# Swapping side chains in a minibinder against a peptidoglycan-binding protein

A tryptophan in a surface loop marks this site on a peptidoglycan-binding protein from Actinomycetes, offering a binder both a broad ring and a backbone to pair with. The structures and binding outcomes described here all come from computation, not measurement.

Target sequence: MRRLRVSAGLLVATAAMAVAGAPMAHASGNESPQYWNPICLAHGSQNWTVDGGTIPVPTEQLQYGNPYGTADCVEFLQALLGIPEDGSFGPQTNAAVRSFQQANLVRGYCGPVDGIVGPRTWFCLMAQN

Starting minibinder, 81 residues: QFLKNFRISRKHFLLFLKLFAKIMDQGEDLEITEEMIEEIKKELPDDWEDFLEFLKEFAELYKENQKKKKKKKYYGKKKNQ

Predicted complex (target, then binder):
């Protein structure tokens, strides 16, 4: 069976964790494929600089409960956070943004813990990855 | 349309960010310079052709989107002349 490694990858991450056949099926044999569609940056970008490092960040500001950003940018955010890319800025996305902001608060340039993705939070999400 | 289904790896993503920042610093021309092409070949010896094509398509889409924003502002402000 030529595709044994592929066939078990994602399925083992669920209730099949008790299956002994793939203990490293938590994706250790699969790199967590960090593939992103950067189309959000095509909607609008601005160069953002922190301590001599400059990258383009989206001009869209994303947050829960206020004029929603485009689905393309919400999916991009969710991919950078490693959560499901459903294109909706809901409570799960808000919690993930706030957790990211909290974890990076000591750096001083990633934004406050407010669940709002502006240029500072965008920079830290994108520059780390 | 091409870019809506495109995915890039982490290595390609970091190089893309570096080069797109430089492209944006050019202002409205959005040119991919020979220096950029040589950097792409150096960093991605096996993938540089596909990456270069992606970067060209991305820059064109970005340029088109900026034109649409200018046209939208123009209509929203009531054309004077």
């Amino acid at each position: 069976m030529r595709r044994l490694r592929v066939s078990a990858g994602l399925l083992v991450a669920t209730a099949a964790m008790a299956v002994a056949g793939a203990p490293m099926a938590h994706a250790s044999g699969n790199e967590s494929p960090q593939y992103w569609n950067p189309i959000c940056l095509a909607h609008g970008s601005q160069n953002w600089t922190v301590d001599g490092g400059t990258i383009p960040v989206p001009t869209e500001q994303l947050q829960y409960g206020n004029p929603y950003g485009t689905a393309d940018c919400v999916e991009f955010l969710q991919a950078l956070l490693g959560i499901p890319e459903d294109g909706s800025f809901g409570p799960q996305t808000n919690a993930a943004v706030r957790s990211f902001q909290q974890a990076n608060l000591v750096r001083g340039y990633c934004g406050p813990v407010d669940g709002i993705v502006g240029p500072r939070t965008w920079f830290c999400l994108m520059a780390q990855n | 349309q091409f870019l809506k289904n495109f995915r890039i790896s982490r290595k390609h993503f970091l190089l893309f960010l570096k080069l797109f920042a430089k492209i944006m610093d050019q202002g409205e021309d959005l040119e991919i310079t020979e220096e950029m092409i040589e950097e792409i070949k150096k960093e991605l010896p096996d993938d540089w052709e596909d990456f270069l094509e992606f970067l060209k398509e991305f820059a064109e889409l970005y340029k088109e989107n900026q034109k649409k924003k200018k046209k939208k502002k123009y209509y929203g402000k009531k054309k004077n002349q």

A short binder strand runs beside the target's Trp36 and Asn37. The binder's first helix stretches from that tryptophan to target Asn47, and its third helix covers target Pro38 to Ser45. Each trial makes one or more swaps in the running best and is compared with it.

## Trial 1

What follows from N5E/F6A/F54Y, in the binder's opening loop, strand and third helix?

The modelled interaction gets stronger, and all three swaps are carried forward. Ala6 keeps the backbone hydrogen bond to target Asn37, Tyr54 rests on target Pro38 as phenylalanine did, and Glu5 only grazes the surface. Nearby, binder Ile8 gains contact with target Leu10, and binder Ser9 and His12 hydrogen-bond to the backbone of target Gly9. These additions may explain the gain, though no single swap can be credited.

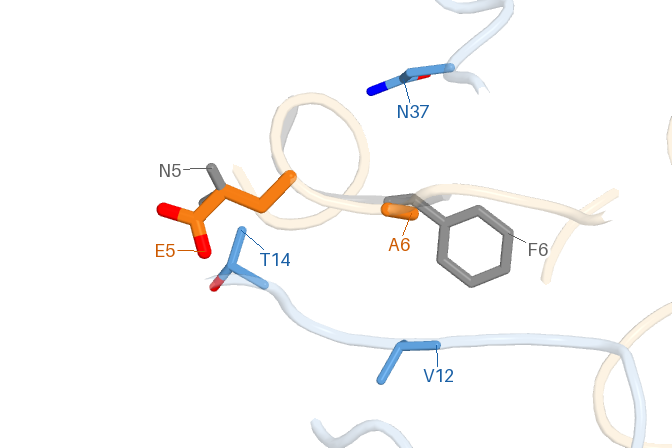
F6A and N5E near target Val12, Thr14 and Asn37, with the old binder laid onto the new pose, old side chains gray, new ones orange and target residues blue. Only one of the repeated predictions is pictured each time, with dashes for its possible hydrogen bonds; the text goes by what most predictions agree on, which may be fewer bonds.

## Trial 2

How does Q66R, which adds a positive charge to the third helix, fare?

The modelled interaction stays about the same. Binder Gln66 only brushes target Ala42, His43 and Gly44, and arginine finds no lasting partner, so there seems little to gain or lose. Glutamine stays.

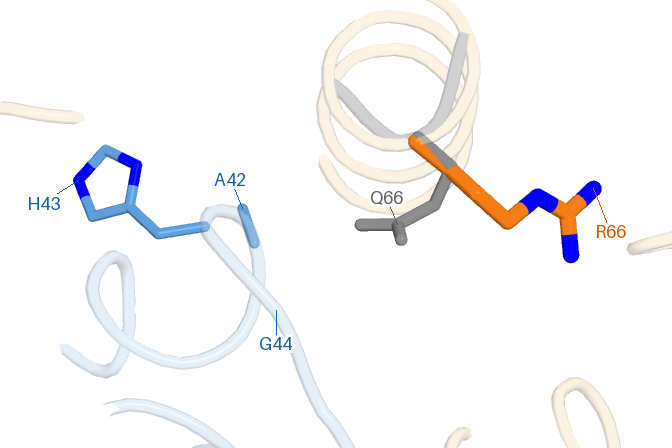
Q66R beside target Ala42, His43 and Gly44.

## Trial 3

What happens with F2L/E5K/F58V?

The modelled interaction gets much weaker. In the third helix, binder Phe58 lies against target Pro38, Ile39, Leu41 and Ala42, a nonpolar patch that the short valine scarcely reaches. Binder Leu2 also loses the contact with target Leu4, while Lys5 reverses a peripheral charge. Uncovering the patch is a plausible cause, but the swaps are not separated here.

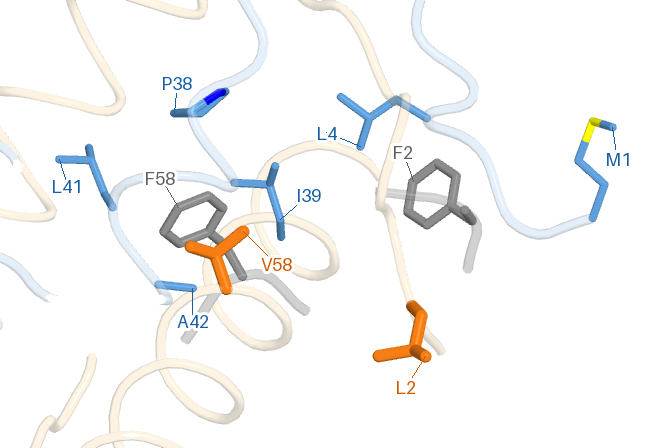
F58V and F2L with target Leu4, Pro38, Ile39, Leu41 and Ala42.

## Trial 4

What does F2L do alone?

It leaves the modelled interaction essentially unchanged and is not kept. Leucine takes over the ring's nonpolar contact with target Leu4, although binder Ser9 loses its bond to target Gly9. This points toward E5K, F58V or the combination as the trouble in trial 3.

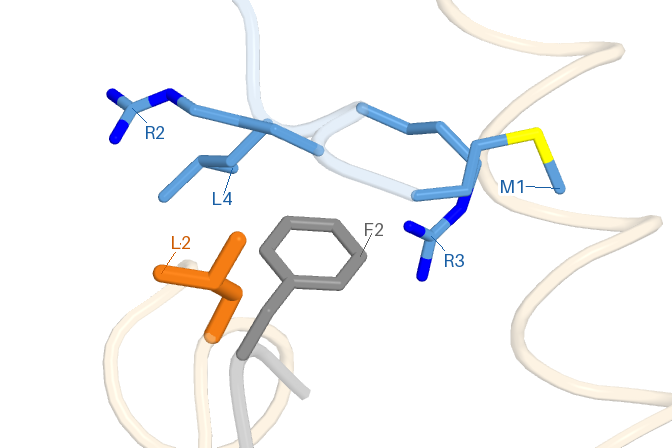
F2L beside target Met1, Arg2, Arg3 and Leu4.

## Trial 5

How do the loops flanking the binder's strand respond to L3M/E5Y/S9Y?

A weaker modelled interaction results. Binder Ser9 touches target Tyr35 and bonds to the backbone of target Gly9, whereas tyrosine merely skims target Gln34. Binder Tyr5 has no stable contact, the pose shifts, and binder positions 3 and 6 lose their backbone bonds to target Asn37. The added bulk may unsettle the strand.

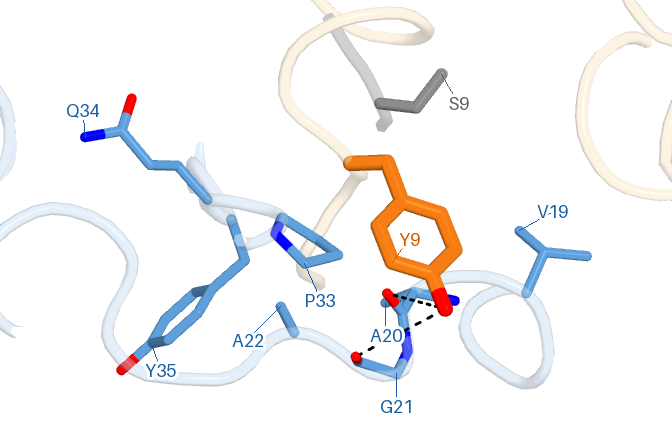
S9Y with target residues including Pro33, Gln34 and Tyr35.

## Trial 6

What comes of M24F/F58H/L61N, in the first and third helices?

The modelled interaction becomes far weaker, and the binder cannot be placed reliably. In the running best, Met24 meets target Ser45 and Gln46, while Phe58 and Leu61 share target Ile39 and Ala42. Polar histidine and asparagine probably suit that oily surface poorly, though the new ring at position 24 could also contribute.

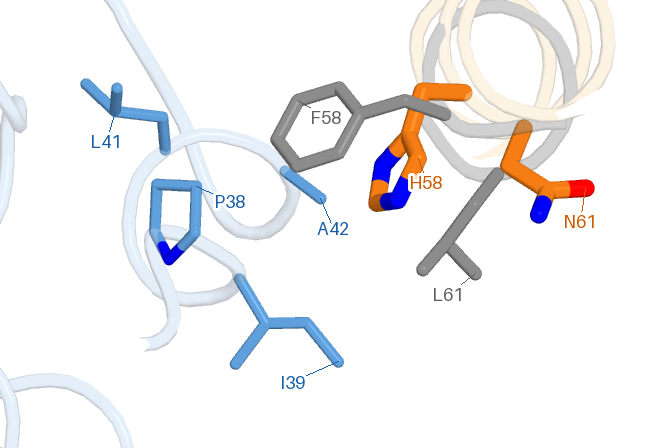
F58H and L61N laid onto the earlier design's pose, near target Pro38, Ile39, Leu41 and Ala42.

## Trial 7

Which way does F2L/A21L/F58W move the prediction?

The modelled interaction weakens greatly, with no dependable pose to inspect. Before the swaps, binder Ala21 bonds through its backbone to target Asn47, and binder Phe58 covers the nonpolar patch. Since F2L alone changes little, crowding by Leu21, Trp58 or both is a reasonable guess.

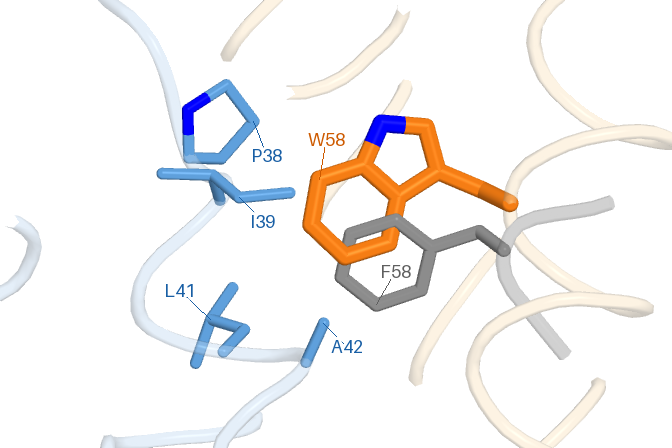
F58W with target Pro38, Ile39, Leu41 and Ala42.

## Trial 8

What is the effect of L3Q/E5S/S9L, on either side of the strand?

These swaps make the modelled interaction much weaker. Binder Gln3 and Ser5 hold no steady contacts, and Leu9 meets target Pro38 in a shifted pose, giving up serine's contacts with target Gly9 and Tyr35. Binder Lys4 also lets go of target Asn37, Ile39 and Asp72. As in trial 5, changing these positions together appears to dislodge the segment.

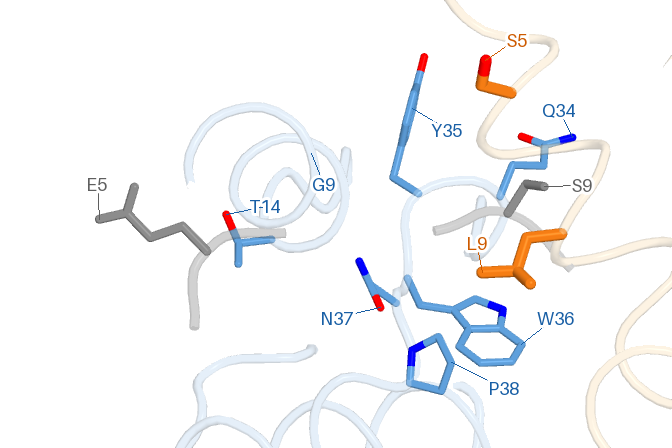
S9L and E5S with target Gly9, Thr14 and Gln34 through Pro38.

## Trial 9

What does F13H, an exchange of rings in the first helix, bring?

The modelled interaction gets far weaker. Binder Phe13 contacts target Trp36, Pro38 and Phe76, but histidine retains only the tryptophan, and contacts around the binder's strand also disappear. This lone swap shows that the position matters in the prediction, probably because a smaller, more polar ring cannot span the hydrophobic cluster.

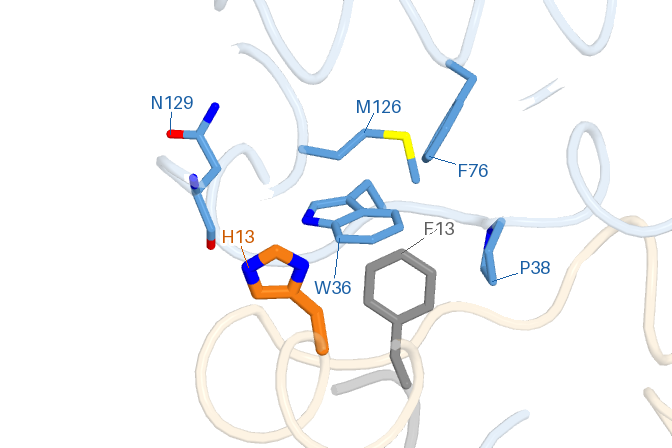
F13H among target Trp36, Pro38, Phe76, Met126 and Asn129.

## Trial 10

How does the strand respond to I8L?

The modelled interaction strengthens, and this design becomes the running best. Leucine preserves isoleucine's backbone pairing with target Trp36 and its contact with target Pro38, while target Leu10 loses touch with binder positions 8 and 12. Moving the side chain's branch away from the backbone might ease the fit, but the contacts do not explain the gain.

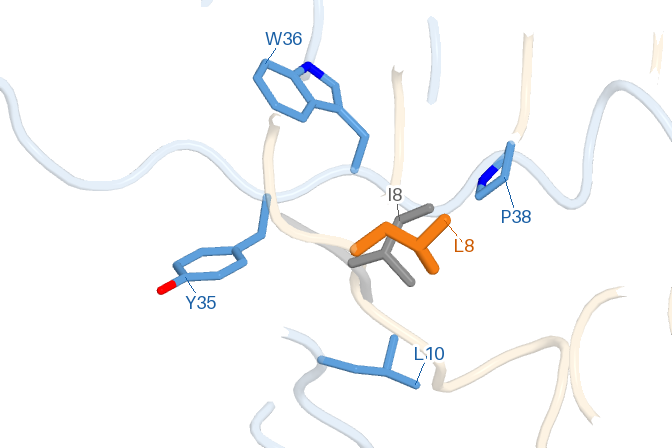
I8L beside target Leu10, Tyr35, Trp36 and Pro38.

## Trial 11

Where does R7Q/L8G/D47T lead?

It leads to a much weaker modelled interaction. In a shifted pose, binder Gln7 hydrogen-bonds to target Tyr35 but lacks arginine's salt bridge to target Glu85, and binder Thr47 drops the contact with target Ser7. Binder Gly8 holds neither target Trp36 nor Pro38. Flexible and without a side chain, glycine may be unable to anchor the strand.

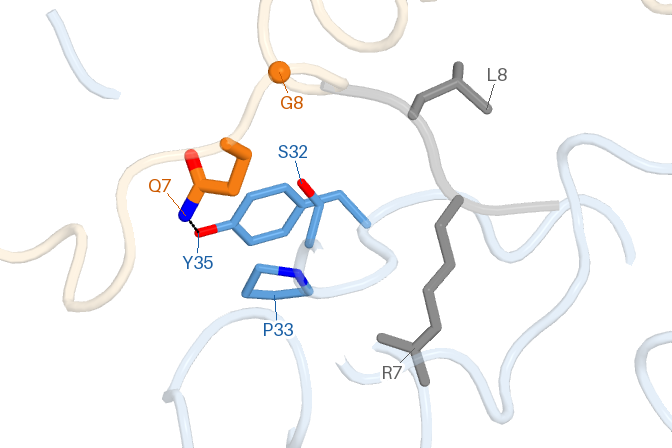
R7Q and L8G near target Ser32, Pro33 and Tyr35, with the old binder laid onto the new pose.

## Trial 12

What results from R7P/F16Y/F58M?

The modelled interaction weakens sharply. Binder Pro7 still touches target Tyr35, but the salt bridge to target Glu85 goes, as does the bond from binder Ala6 to target Asn37. Binder Tyr16 stays on target Pro38, while Met58 misses target Leu41. Proline, which lacks a backbone NH, may distort the strand, and methionine may cover the patch too thinly.

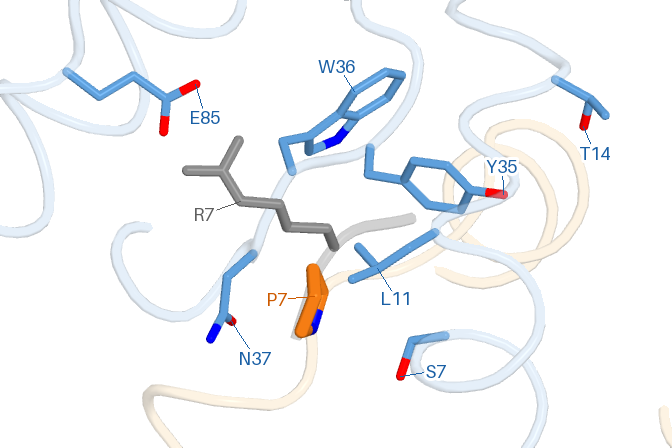
R7P with target residues including Tyr35, Trp36, Asn37 and Glu85.

## Trial 13

How does Q1S/F2L/H12Q compare with the running best?

The modelled interaction holds about level, and the swaps are set aside. Binder positions 1 and 12 have no lasting contacts before or after, and Leu2 leaves target Leu4. The salt bridge from binder Arg7 to target Glu85 also vanishes, suggesting that its loss alone does not explain trials 11 and 12.

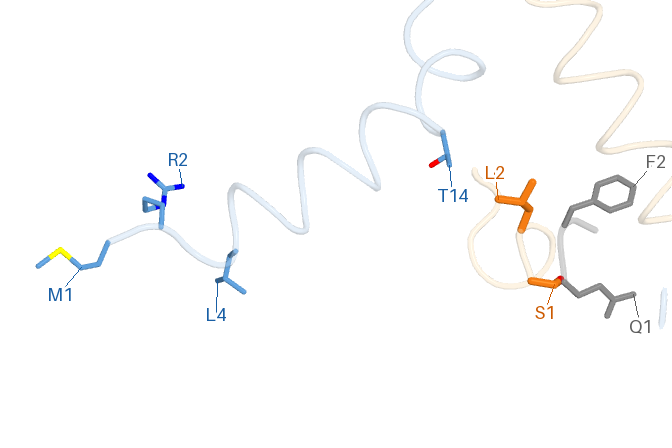
F2L and Q1S near target Met1, Arg2, Leu4 and Thr14.

## Trial 14

What happens when F2L/R10K/D47E changes shapes while preserving charges?

Little changes in the modelled interaction, so the running best stands. Binder Lys10 lies against target Trp36 as arginine does, plausibly because either long, positive side chain suits an aromatic face. Binder Leu2 and Glu47 give up contacts with target Leu4 and Ser7 at no evident cost.

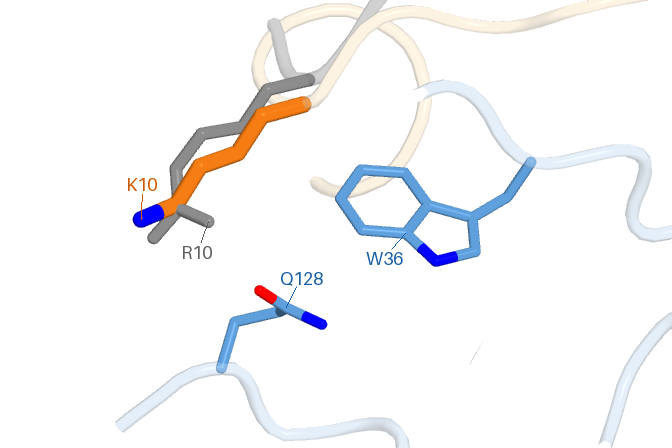
R10K beside target Trp36 and Gln128.

## Trial 15

What does A21S do by adding a hydroxyl to the first helix?

The modelled interaction is about as strong as before, and alanine stays. Serine keeps the backbone bond to target Asn47 and adds a side-chain bond to it. The new bond may only repay the cost of taking these polar groups away from water.

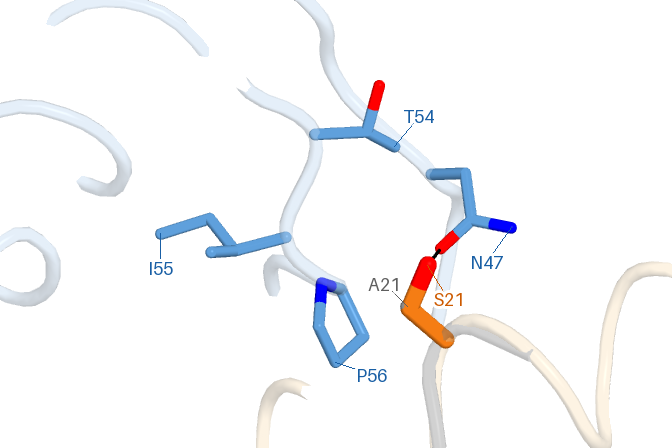
A21S with target Asn47, Thr54, Ile55 and Pro56.

## Trial 16

How does F2L behave now that the binder carries Leu8?

Again the modelled interaction hardly moves, and the swap is not adopted. This time leucine does not maintain the contact with target Leu4, which suggests that this contact contributes little.

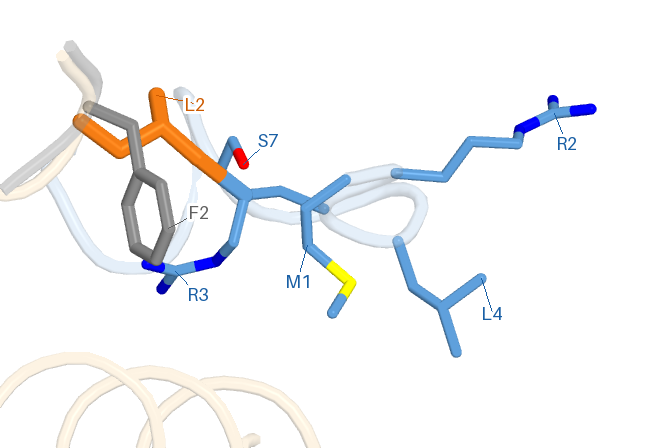
F2L near target Met1 through Leu4 and Ser7.

## Trial 17

What follows when K4L/D50N/E53D replaces three charged binder residues?

The modelled interaction remains comparable, and none is carried forward. Binder Leu4 keeps the backbone bond to target Asn37 but loses lysine's contact with target Ile39 and salt bridge to target Asp72. Binder Asn50 and Asp53 disengage from target Arg5 and Arg2. These charged contacts may be dispensable, or offset by new packing against target Ile55 as the pose shifts.

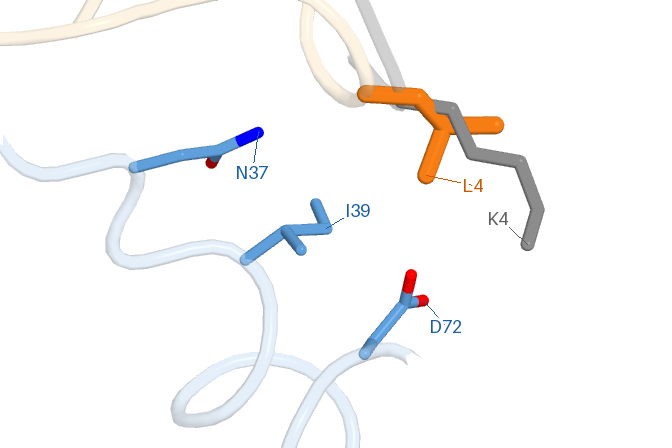
K4L with target Asn37, Ile39 and Asp72.

## Trial 18

How does the third helix respond to E53D/Y54K/F58L?

The modelled interaction gets weaker. The binder shifts, with Leu58 reaching target Leu41 and Ala42 but no longer Pro38 or Ile39. Binder Lys54 loses tyrosine's light touch on target Asn37 and Pro38, and Asp53 lacks the salt bridge to target Arg2. Because trial 17 tolerates E53D, losing one or both rings is the likelier cause.

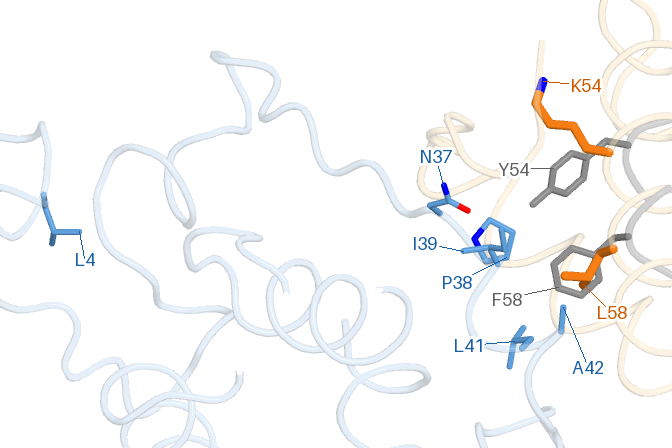
F58L and Y54K with target Asn37, Pro38, Ile39, Leu41 and Ala42.

## Trial 19

What comes of A6L/L8S/Y62D, in the strand and third helix?

The modelled interaction is far weaker, and no trustworthy pose emerges. In the running best, Ala6 bonds to target Asn37, Leu8 holds target Trp36 and Pro38, and Tyr62 covers target Ala42, Gly44 and Ser45 while bonding to that serine's backbone. Small polar replacements at positions 8 and 62 probably strip away packing, though A6L may share the blame.

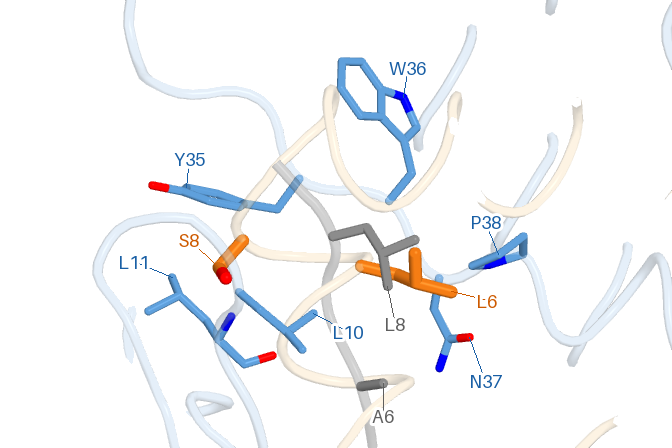
L8S and A6L laid onto the earlier design's pose, near target Leu10, Leu11 and Tyr35 through Pro38.

## What this target wants from a binder

The best design comes from trial 10 and carries N5E/F6A/I8L/F54Y. Its modelled interaction is much stronger than that of the starting design, and its interface is predicted with confidence.

Final sequence: QFLKEARLSRKHFLLFLKLFAKIMDQGEDLEITEEMIEEIKKELPDDWEDFLEYLKEFAELYKENQKKKKKKKYYGKKKNQ

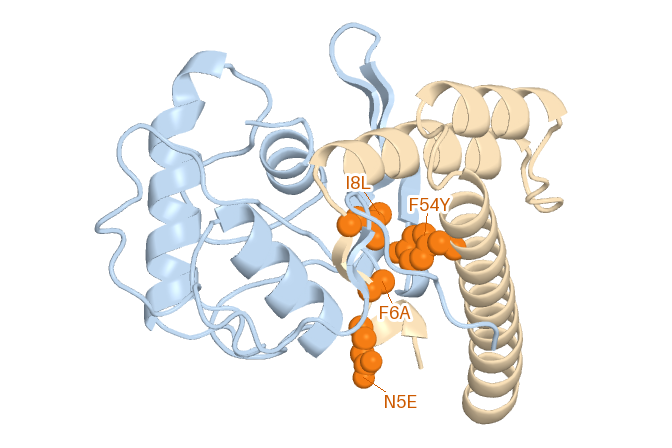
The whole final complex, with the target pale blue, the binder pale orange and side chains that differ from the start as orange spheres.

The predictions favor a binder strand that hydrogen-bonds through its backbone to target Trp36 and Asn37, supported by nonpolar packing. The clearest evidence comes from single swaps: leucine is preferred to isoleucine at binder position 8, against target Pro38, and phenylalanine is strongly preferred to histidine at binder position 13, against target Trp36 and Phe76.

They also appear to favor binder Phe58 on the patch formed by target Pro38, Ile39, Leu41 and Ala42, with binder Leu61 and Tyr62 alongside. Every design replacing one of these has a weaker modelled interaction, although each carries other swaps too. Binder Glu5, Ala6 and Tyr54 are likewise supported only as a group.

Changes to avoid, on these predictions, are polar side chains at the nonpolar anchors, glycine or proline in the strand, and combined loop changes that put bulk at binder position 9. The swaps tried at binder positions 2, 21 and 66 make little difference alone, and several peripheral salt bridges can go without clear cost. A well-seated strand and closely fitted hydrophobic side chains seem to matter more than extra polar contacts.